Biochemist: How does a nanobody cover a surface where arginines and a lysine lie among hydrophobic side chains? The target is a polymerase nucleotidyl transferase domain-containing protein from Verrucomicrobiota.

Target: MQLKDHIPVAYARRLAHSIGRYLKDRYGATKVLLFGSLTLGAYNPDFSDIDVYFEGVREELVASAMADCRRNFGERDSMGRKRIDYVQAEHLAPEQRDRISKVGEEI

Starting nanobody: QVQLQESGGGLVQAGGSLRLSCAVSGSTVSDLAMDWYRQAPGKQRELVASLARGFPTEYADSVKGRFTITRDNAKNTVYLQMNSLKPEDTAVYYCHADRLPPDTGRILENYWGQGTQVTVSS

Computed backbone of the complex, before any changes:
């Protein structure tokens, strides 16, 4: 699925919530956070990405979960820019995970 | 095809009220996510209020407690009630809609109205 180049902030937030619901319901994610520019008041609809952090998906299912998310919700716009960043908690350094958990918006 | 038409803008004194309307044709309003944005000269367009079935209603911090977004399904219309208006609320207000993602998994279409001017004088 290909995203549009201009992604209004309300659309971006709704998309993030839909991704979180999907990961929880279909893949058993135990926590999903929205973070980055959408939560910091710095989002630009013409080039900012949507940062989605997830944890608790069984490791053997993660590749399938991410592939399904890219197929159903997208990843890149028509310019080829990555507009959704799917971040697996278990691949982050502990300090990064702690930082996102402190500032992230639970979805 | 979905079309959005804003109305209700105008000149108002600080402290006053206006109600903006966004009439929707080509779709049932309850099937859409409906938003109000505003843009002051020389500034970026900013989200003011957001209303979508299955999602939290959201407001910009600068308008919380003063503005209310509502939907009238019978009239196929979304409203923005603006109370306690300030000169800083002066902007062109745009109605925006997209289709809700949960029933298709895709939001490939969004629609904009042409805008309605709101001017708040001190």
């Amino acid at each position: 699925m290909q995203l549009k180049d201009h992604i209004p902030v309300a659309y971006a937030r709704r998309l993030a919530h839909s991704i979180g619901r999907y990961l929880k319901d279909r893949y058993g994610a135990t926590k999903v956070l929205l973070f980055g520019s959408l939560t910091l008041g710095a989002y630009n609809p013409d080039f900012s990405d949507i940062d989605v952090y997830f944890e608790g998906v069984r490791e053997e299912l993660v590749a399938s979960a991410m592939a399904d998310c890219r197929r159903n919700f997208g990843e890149r716009d028509s310019m080829g820019r990555k507009r959704i960043d799917y971040v697996q908690a278990e691949h982050l350094a502990p300090e990064q995970r702690d930082r996102i958990s402190k500032v992230g918006e639970e979805i | 095809q979905v079309q959005l038409q804003e109305s209700g803008g105008g000149l108002v004194q600080a402290g006053g009220s206006l109600r903006l309307s966004c009439a929707v044709s080509g779709s049932t309003v309850s099937d859409l996510a409906m938003d109000w944005y505003r843009q002051a000269p020389g500034k970026q367009r900013e989200l003011v209020a957001s209303l979508a079935r299955g999602f939290p209603t959201e407001y910009a911090d600068s308008v919380k407690g003063r503005f209310t977004i509502t939907r009238d399904n019978a009239k196929n219309t979304v409203y923005l009630q603006m109370n306690s208006l300030k000169p800083e609320d002066t902007a062109v207000y745009y109605c925006h809609a997209d289709r809700l993602p949960p029933d298709t998994g895709r939001i490939l279409e969004n629609y904009w109205g042409q805008g309605t001017q709101v001017t708040v004088s001190s």

Structural biologist: It has to bury the nonpolar groups while leaving the charges either paired or in water. All structures and binding outcomes here are predictions, with no measured affinities behind them. Numbering runs sequentially along each chain, without an antibody scheme. Each step mutates the parent, meaning the best nanobody so far.

Biochemist: What does A33→W do in CDR1?

Structural biologist: It is predicted to bind far worse. The alanine rests against the target's R14, whereas the tryptophan variant has no reliable pose. There is probably no room for an indole.

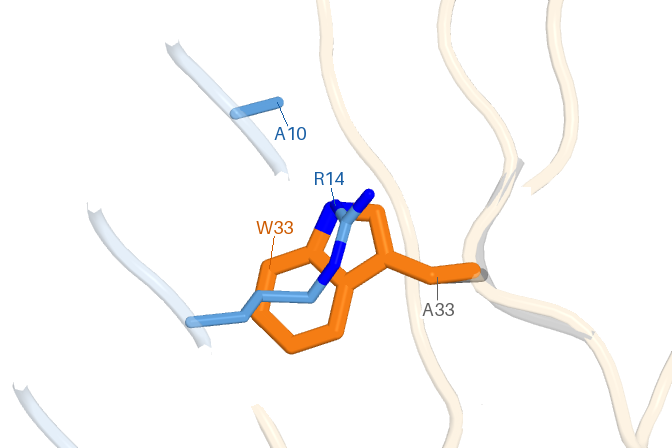
A33→W laid onto the parent's pose, with the old side chain gray, the new one orange and target residues A10 and R14 blue. Throughout, dashed lines are the polar contacts of just the one model drawn; the text goes by what most predictions agree on, which may be fewer bonds.

Biochemist: And L108→D in CDR3?

Structural biologist: Predicted binding is improved, making this the parent. Leucine touches the target's M1 and hydrogen-bonds through its backbone to target K4. Aspartate lies against that lysine and hydrogen-bonds to target Y11, so an acid plausibly suits these neighbours better. The binder's P101 also gains contact with target Y11, R14 and L15.

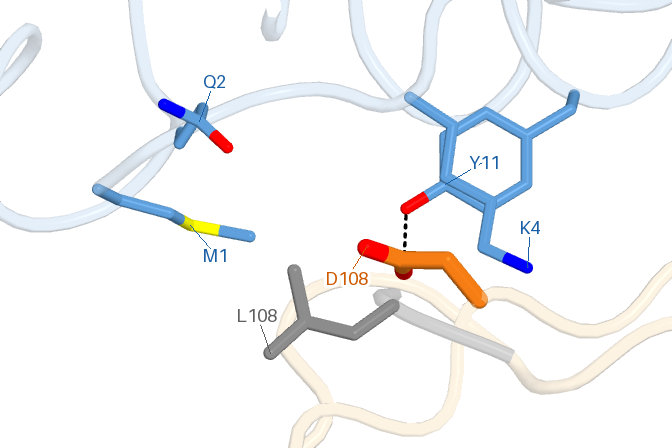
L108→D with target M1, Q2, K4 and Y11.

Biochemist: What about P101→D in the same loop?

Structural biologist: It comes out behind in the prediction. Proline covers the target's Y11, R14 and L15, with a backbone hydrogen bond to S18. Aspartate finds no lasting partner, and the binder shifts. This patch seems to prefer a nonpolar ring.

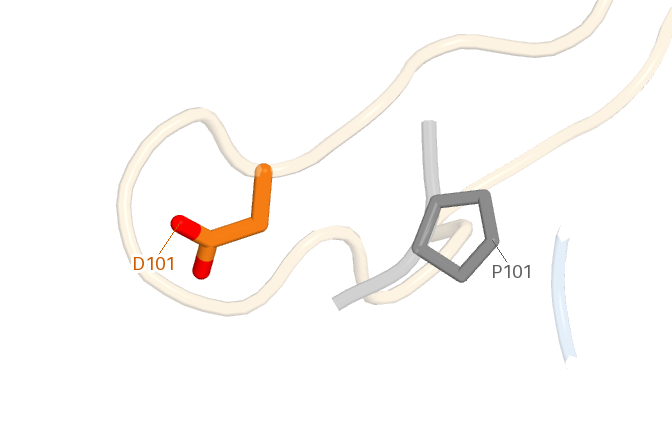
P101→D, with the parent laid onto the new pose.

Biochemist: How does D35→F in CDR1 fare?

Structural biologist: It is predicted to weaken binding greatly. Aspartate touches the target's A10 and forms a salt bridge with R14; with phenylalanine, no dependable complex emerges. Both lost charge and added bulk could contribute.

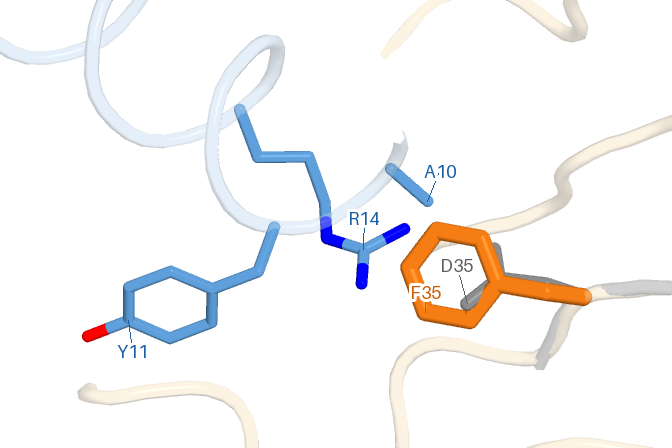
D35→F on the parent's pose, with target A10, Y11 and R14.

Biochemist: And D98→S in CDR3?

Structural biologist: Predicted binding is reduced. Serine keeps aspartate's contact with target Y11 and adds a hydrogen bond to R14. However, the pose moves, breaking the salt bridge from binder E58 to target R13 and the backbone hydrogen bond from binder G54 to target R21. Removing an acid near this basic surface may be the cost.

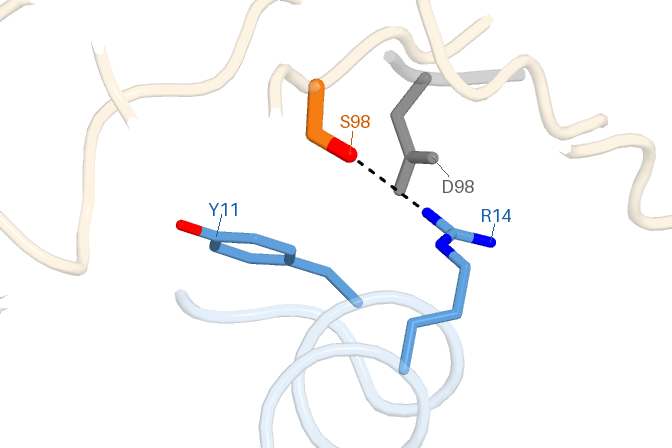
D98→S with target Y11 and R14.

Biochemist: What happens with A33→G?

Structural biologist: It is predicted to bind better and is carried forward. Without the methyl group, this position only grazes the target's R14. The binder resettles, bringing its Y37 against target P8, A52 against target R14 and L100 against target Y11, although its links to target R13 and R21 go. Extra room around the central arginine may allow a better fit.

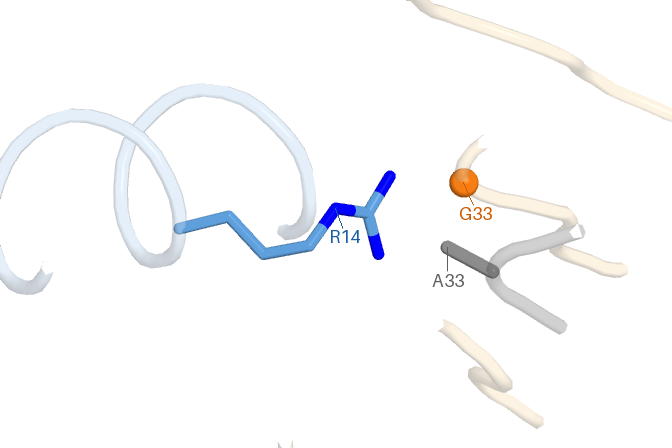
A33→G with target R14.

Biochemist: And I107→D in CDR3?

Structural biologist: This step comes out ahead in the prediction and gives the new parent. Isoleucine lies against the target's I7, L15, G74, E75, R83 and I84, with a backbone hydrogen bond to R76, while aspartate holds no persistent contact. Those losses don't explain a gain. The accompanying shift might, since it restores the salt bridge from binder E58 to target R13 and returns binder D35 to target A10.

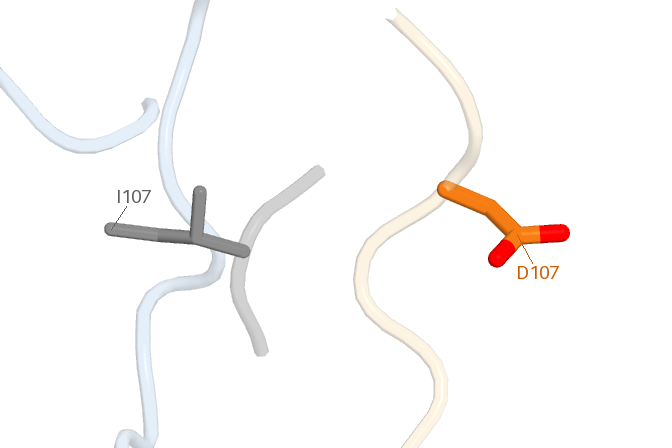
I107→D, with the parent laid onto the new pose.

Biochemist: What does N110→H do, further along CDR3?

Structural biologist: Predicted binding is sharply reduced. Asparagine sits against the target's K4 and P8, hydrogen-bonding to that lysine and to the backbone of H6. Histidine keeps the target H6 and P8 contacts but loses the lysine, which also loses its salt bridge to binder D98. The ring may disturb the polar network there.

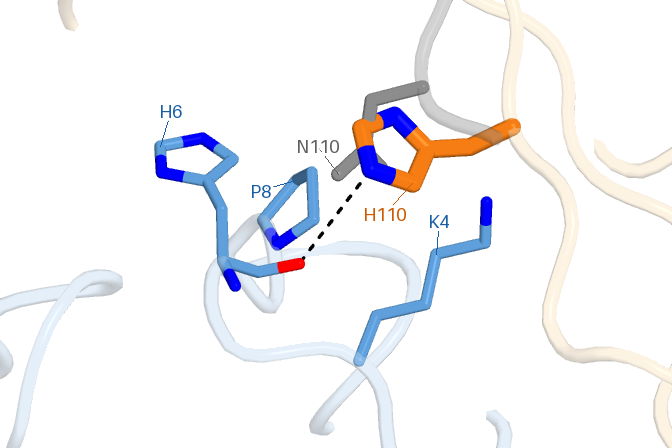
N110→H with target K4, H6 and P8.

Biochemist: How about D35→E?

Structural biologist: It is predicted to bind much worse. Glutamate still touches target A10 and pairs with R14. Yet binder Y37 loses its hydrogen bond to the target's V9 backbone, and binder D98 and N110 lose their polar links to target K4. Fitting the extra methylene apparently unsettles other parts of the interface.

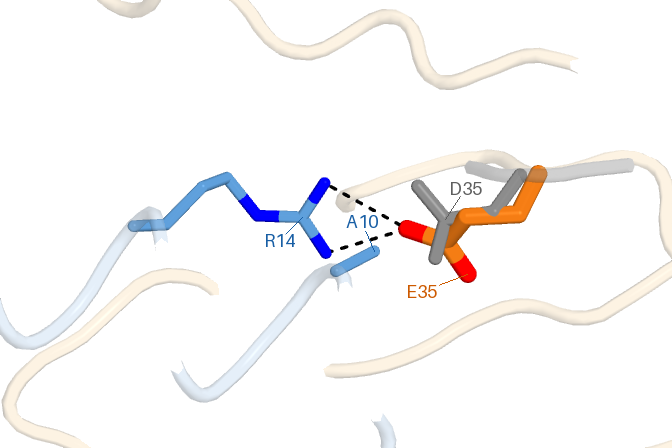
D35→E with target A10 and R14.

Biochemist: And G33→A?

Structural biologist: It falls far behind in the prediction. The restored methyl presses on target R14, which glycine hardly reaches. Binder D98 loses its salt bridge to that arginine, and binder D108 and N110 lose interactions with target K4. As with tryptophan, a side chain here seems to get in the way.

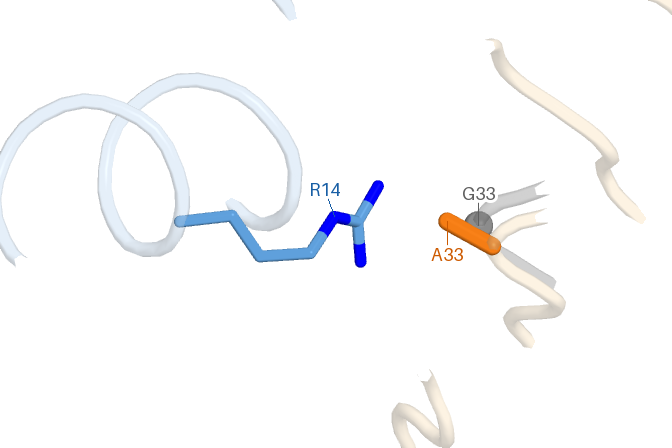
G33→A with target R14.

Biochemist: What about F55→D in CDR2?

Structural biologist: It is predicted to weaken binding severely. Phenylalanine lies across the target's R14 and H17, and the aspartate variant cannot be placed with confidence. Arginine offers a flat face and a hydrocarbon stem as well as a charge, and this position probably uses those surfaces.

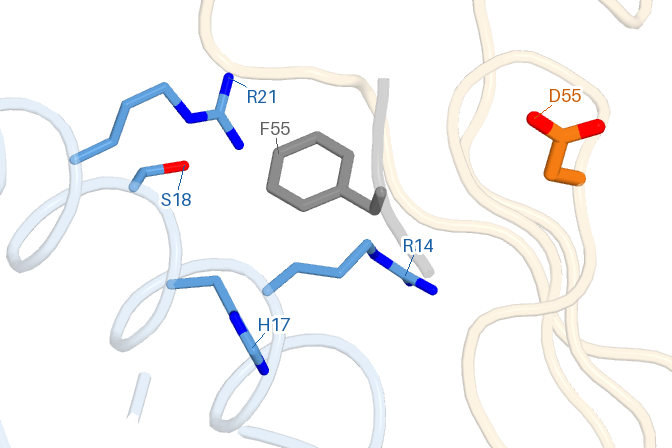
F55→D on the parent's pose, with target R14, H17, S18 and R21.

Biochemist: And P101→N?

Structural biologist: Predicted binding is greatly reduced. Asparagine retains none of proline's hold on target Y11, R14 and L15, and binder N110 loses its hydrogen bonds. A neutral polar group thus appears to be no substitute for the ring either.

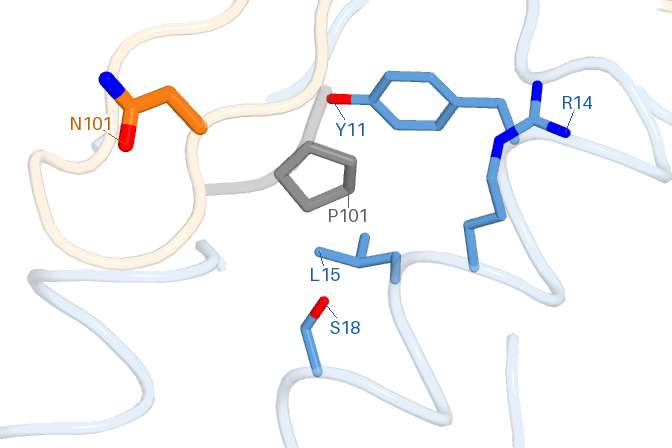
P101→N with target Y11, R14, L15 and S18.

Biochemist: How does D35→V fare?

Structural biologist: It is predicted to bind far worse. Valine cannot replace the salt bridge to target R14, and no convincing pose is found. Together with phenylalanine and glutamate, this suggests that both charge and length matter.

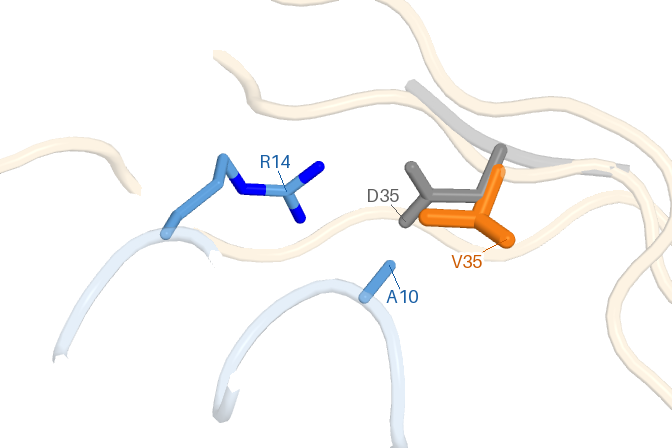
D35→V on the parent's pose, with target A10 and R14.

Biochemist: What does A52→I do in CDR2?

Structural biologist: It comes out far behind in the prediction. Alanine only brushes target R14, and isoleucine leaves the binding mode uncertain. A larger, branched side chain may crowd the arginine.

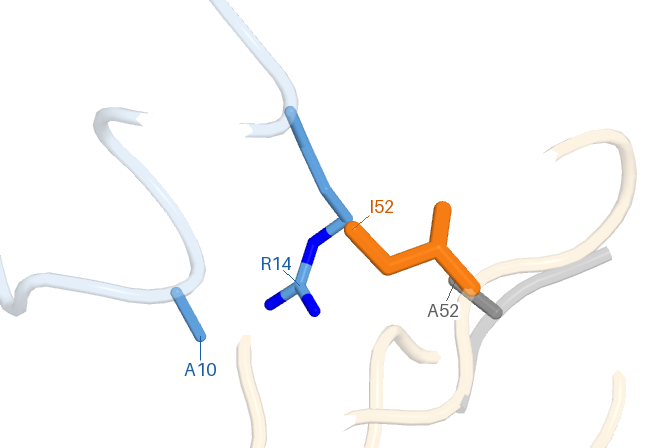
A52→I on the parent's pose, with target A10 and R14.

Biochemist: And F55→M?

Structural biologist: It is predicted to bind worse. Methionine touches the same target residues, R14 and H17, and the binder even gains hydrogen bonds elsewhere, so the contacts don't explain the result. Perhaps a flexible chain covers these flat groups less well than a ring.

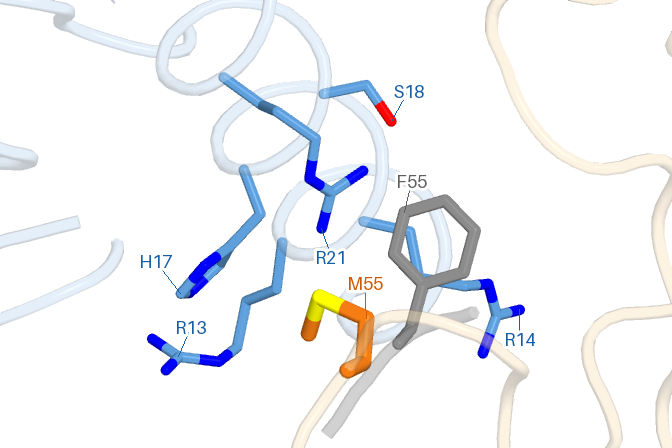
F55→M with target R13, R14, H17, S18 and R21.

Biochemist: What about N110→P?

Structural biologist: Predicted binding drops steeply. Proline still touches target K4, but gives up asparagine's hydrogen bonds and its contact with target P8. As with histidine, the salt bridge from binder D98 to the lysine disappears, suggesting that the amide helps position it.

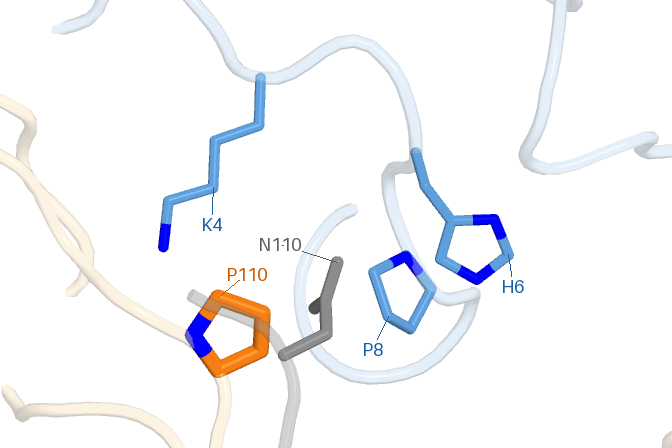
N110→P with target K4, H6 and P8.

Biochemist: And F55→W?

Structural biologist: It is predicted to bind much worse. Tryptophan keeps the contacts with target R14 and H17, but binder E58 no longer rests against target R13, and binder D98 and D108 lose interactions with target K4. The larger ring may alter how the whole nanobody sits.

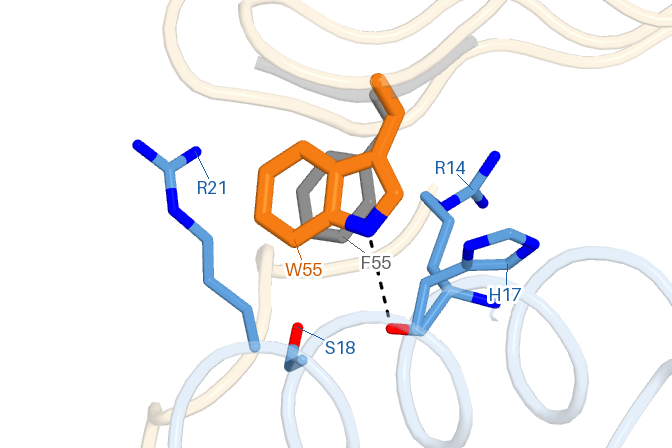
F55→W with target R14, H17, S18 and R21.

Biochemist: What happens with P101→G?

Structural biologist: This mutation is predicted to weaken binding greatly. Glycine loses the contacts with target Y11, R14 and L15, and neighbouring binder P102 leaves target F73. Every replacement tried loses this patch, so proline probably supplies both a nonpolar surface and a useful loop shape.

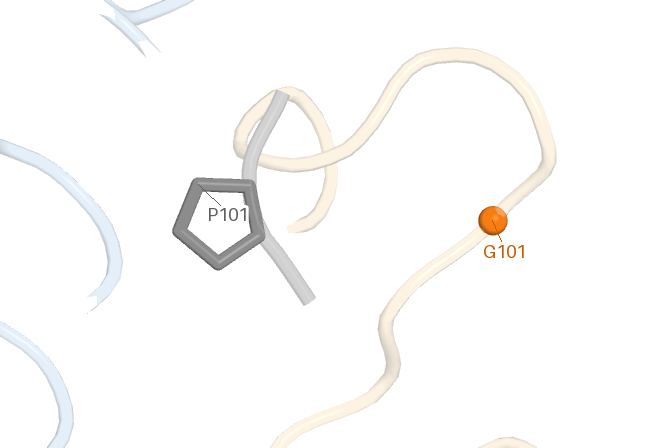
P101→G, with the parent laid onto the new pose.

Biochemist: And P56→L in CDR2?

Structural biologist: It ends up far behind in the prediction. Proline makes only glancing contact with target H17, yet the leucine variant has no trustworthy pose. That contact explains little; proline may instead shape the loop carrying binder F55.

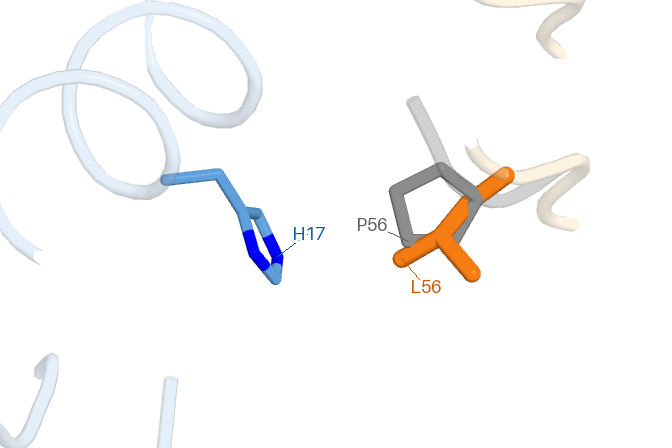
P56→L on the parent's pose, with target H17.

Biochemist: Which design is best overall?

Structural biologist: The one carrying A33→G + I107→D + L108→D. It is predicted to bind far better than the starting nanobody, with a confidently modelled interface.

Its sequence: QVQLQESGGGLVQAGGSLRLSCAVSGSTVSDLGMDWYRQAPGKQRELVASLARGFPTEYADSVKGRFTITRDNAKNTVYLQMNSLKPEDTAVYYCHADRLPPDTGRDDENYWGQGTQVTVSS

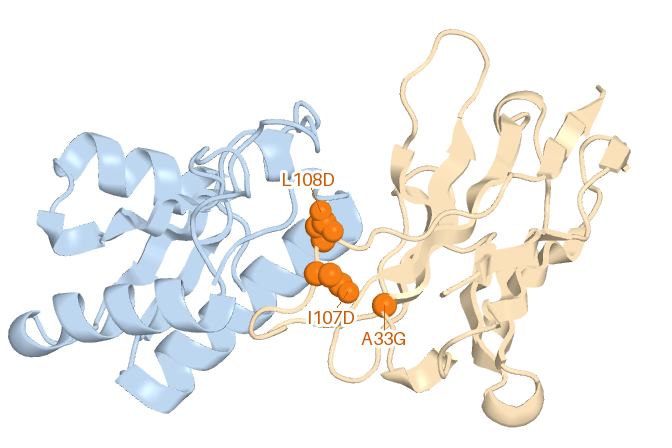
The final complex, with the target pale blue, the binder pale orange and the side chains that differ from the start as orange spheres.

Biochemist: So what does this target want from a binder?

Structural biologist: The predictions favor a closely fitted surround for the target's R14. On the binder, that means short acids at D35 and D98, a phenyl ring at F55 that also reaches target H17, and proline at 101 against target Y11 and L15. Glycine at 33 and alanine at 52 appear to leave the necessary room.

They also favor a polar cluster of binder D98, D108 and N110 around target K4. The binder's Y37, L47 and H96 meet the target's P8 to A10 stretch, and binder E58 pairs with target R13, though no mutation tests those positions. Aspartate is preferred to isoleucine at binder 107, without a steady contact to explain why.

The predictions argue against added bulk at binder 33 or 52, a longer or nonpolar residue at 35, and replacing F55, P56, D98, P101 or N110. Even on this basic surface, an added acid is favored only in some places: at 107 and 108, but not at 55 or 101, where rings lie against the target's helix.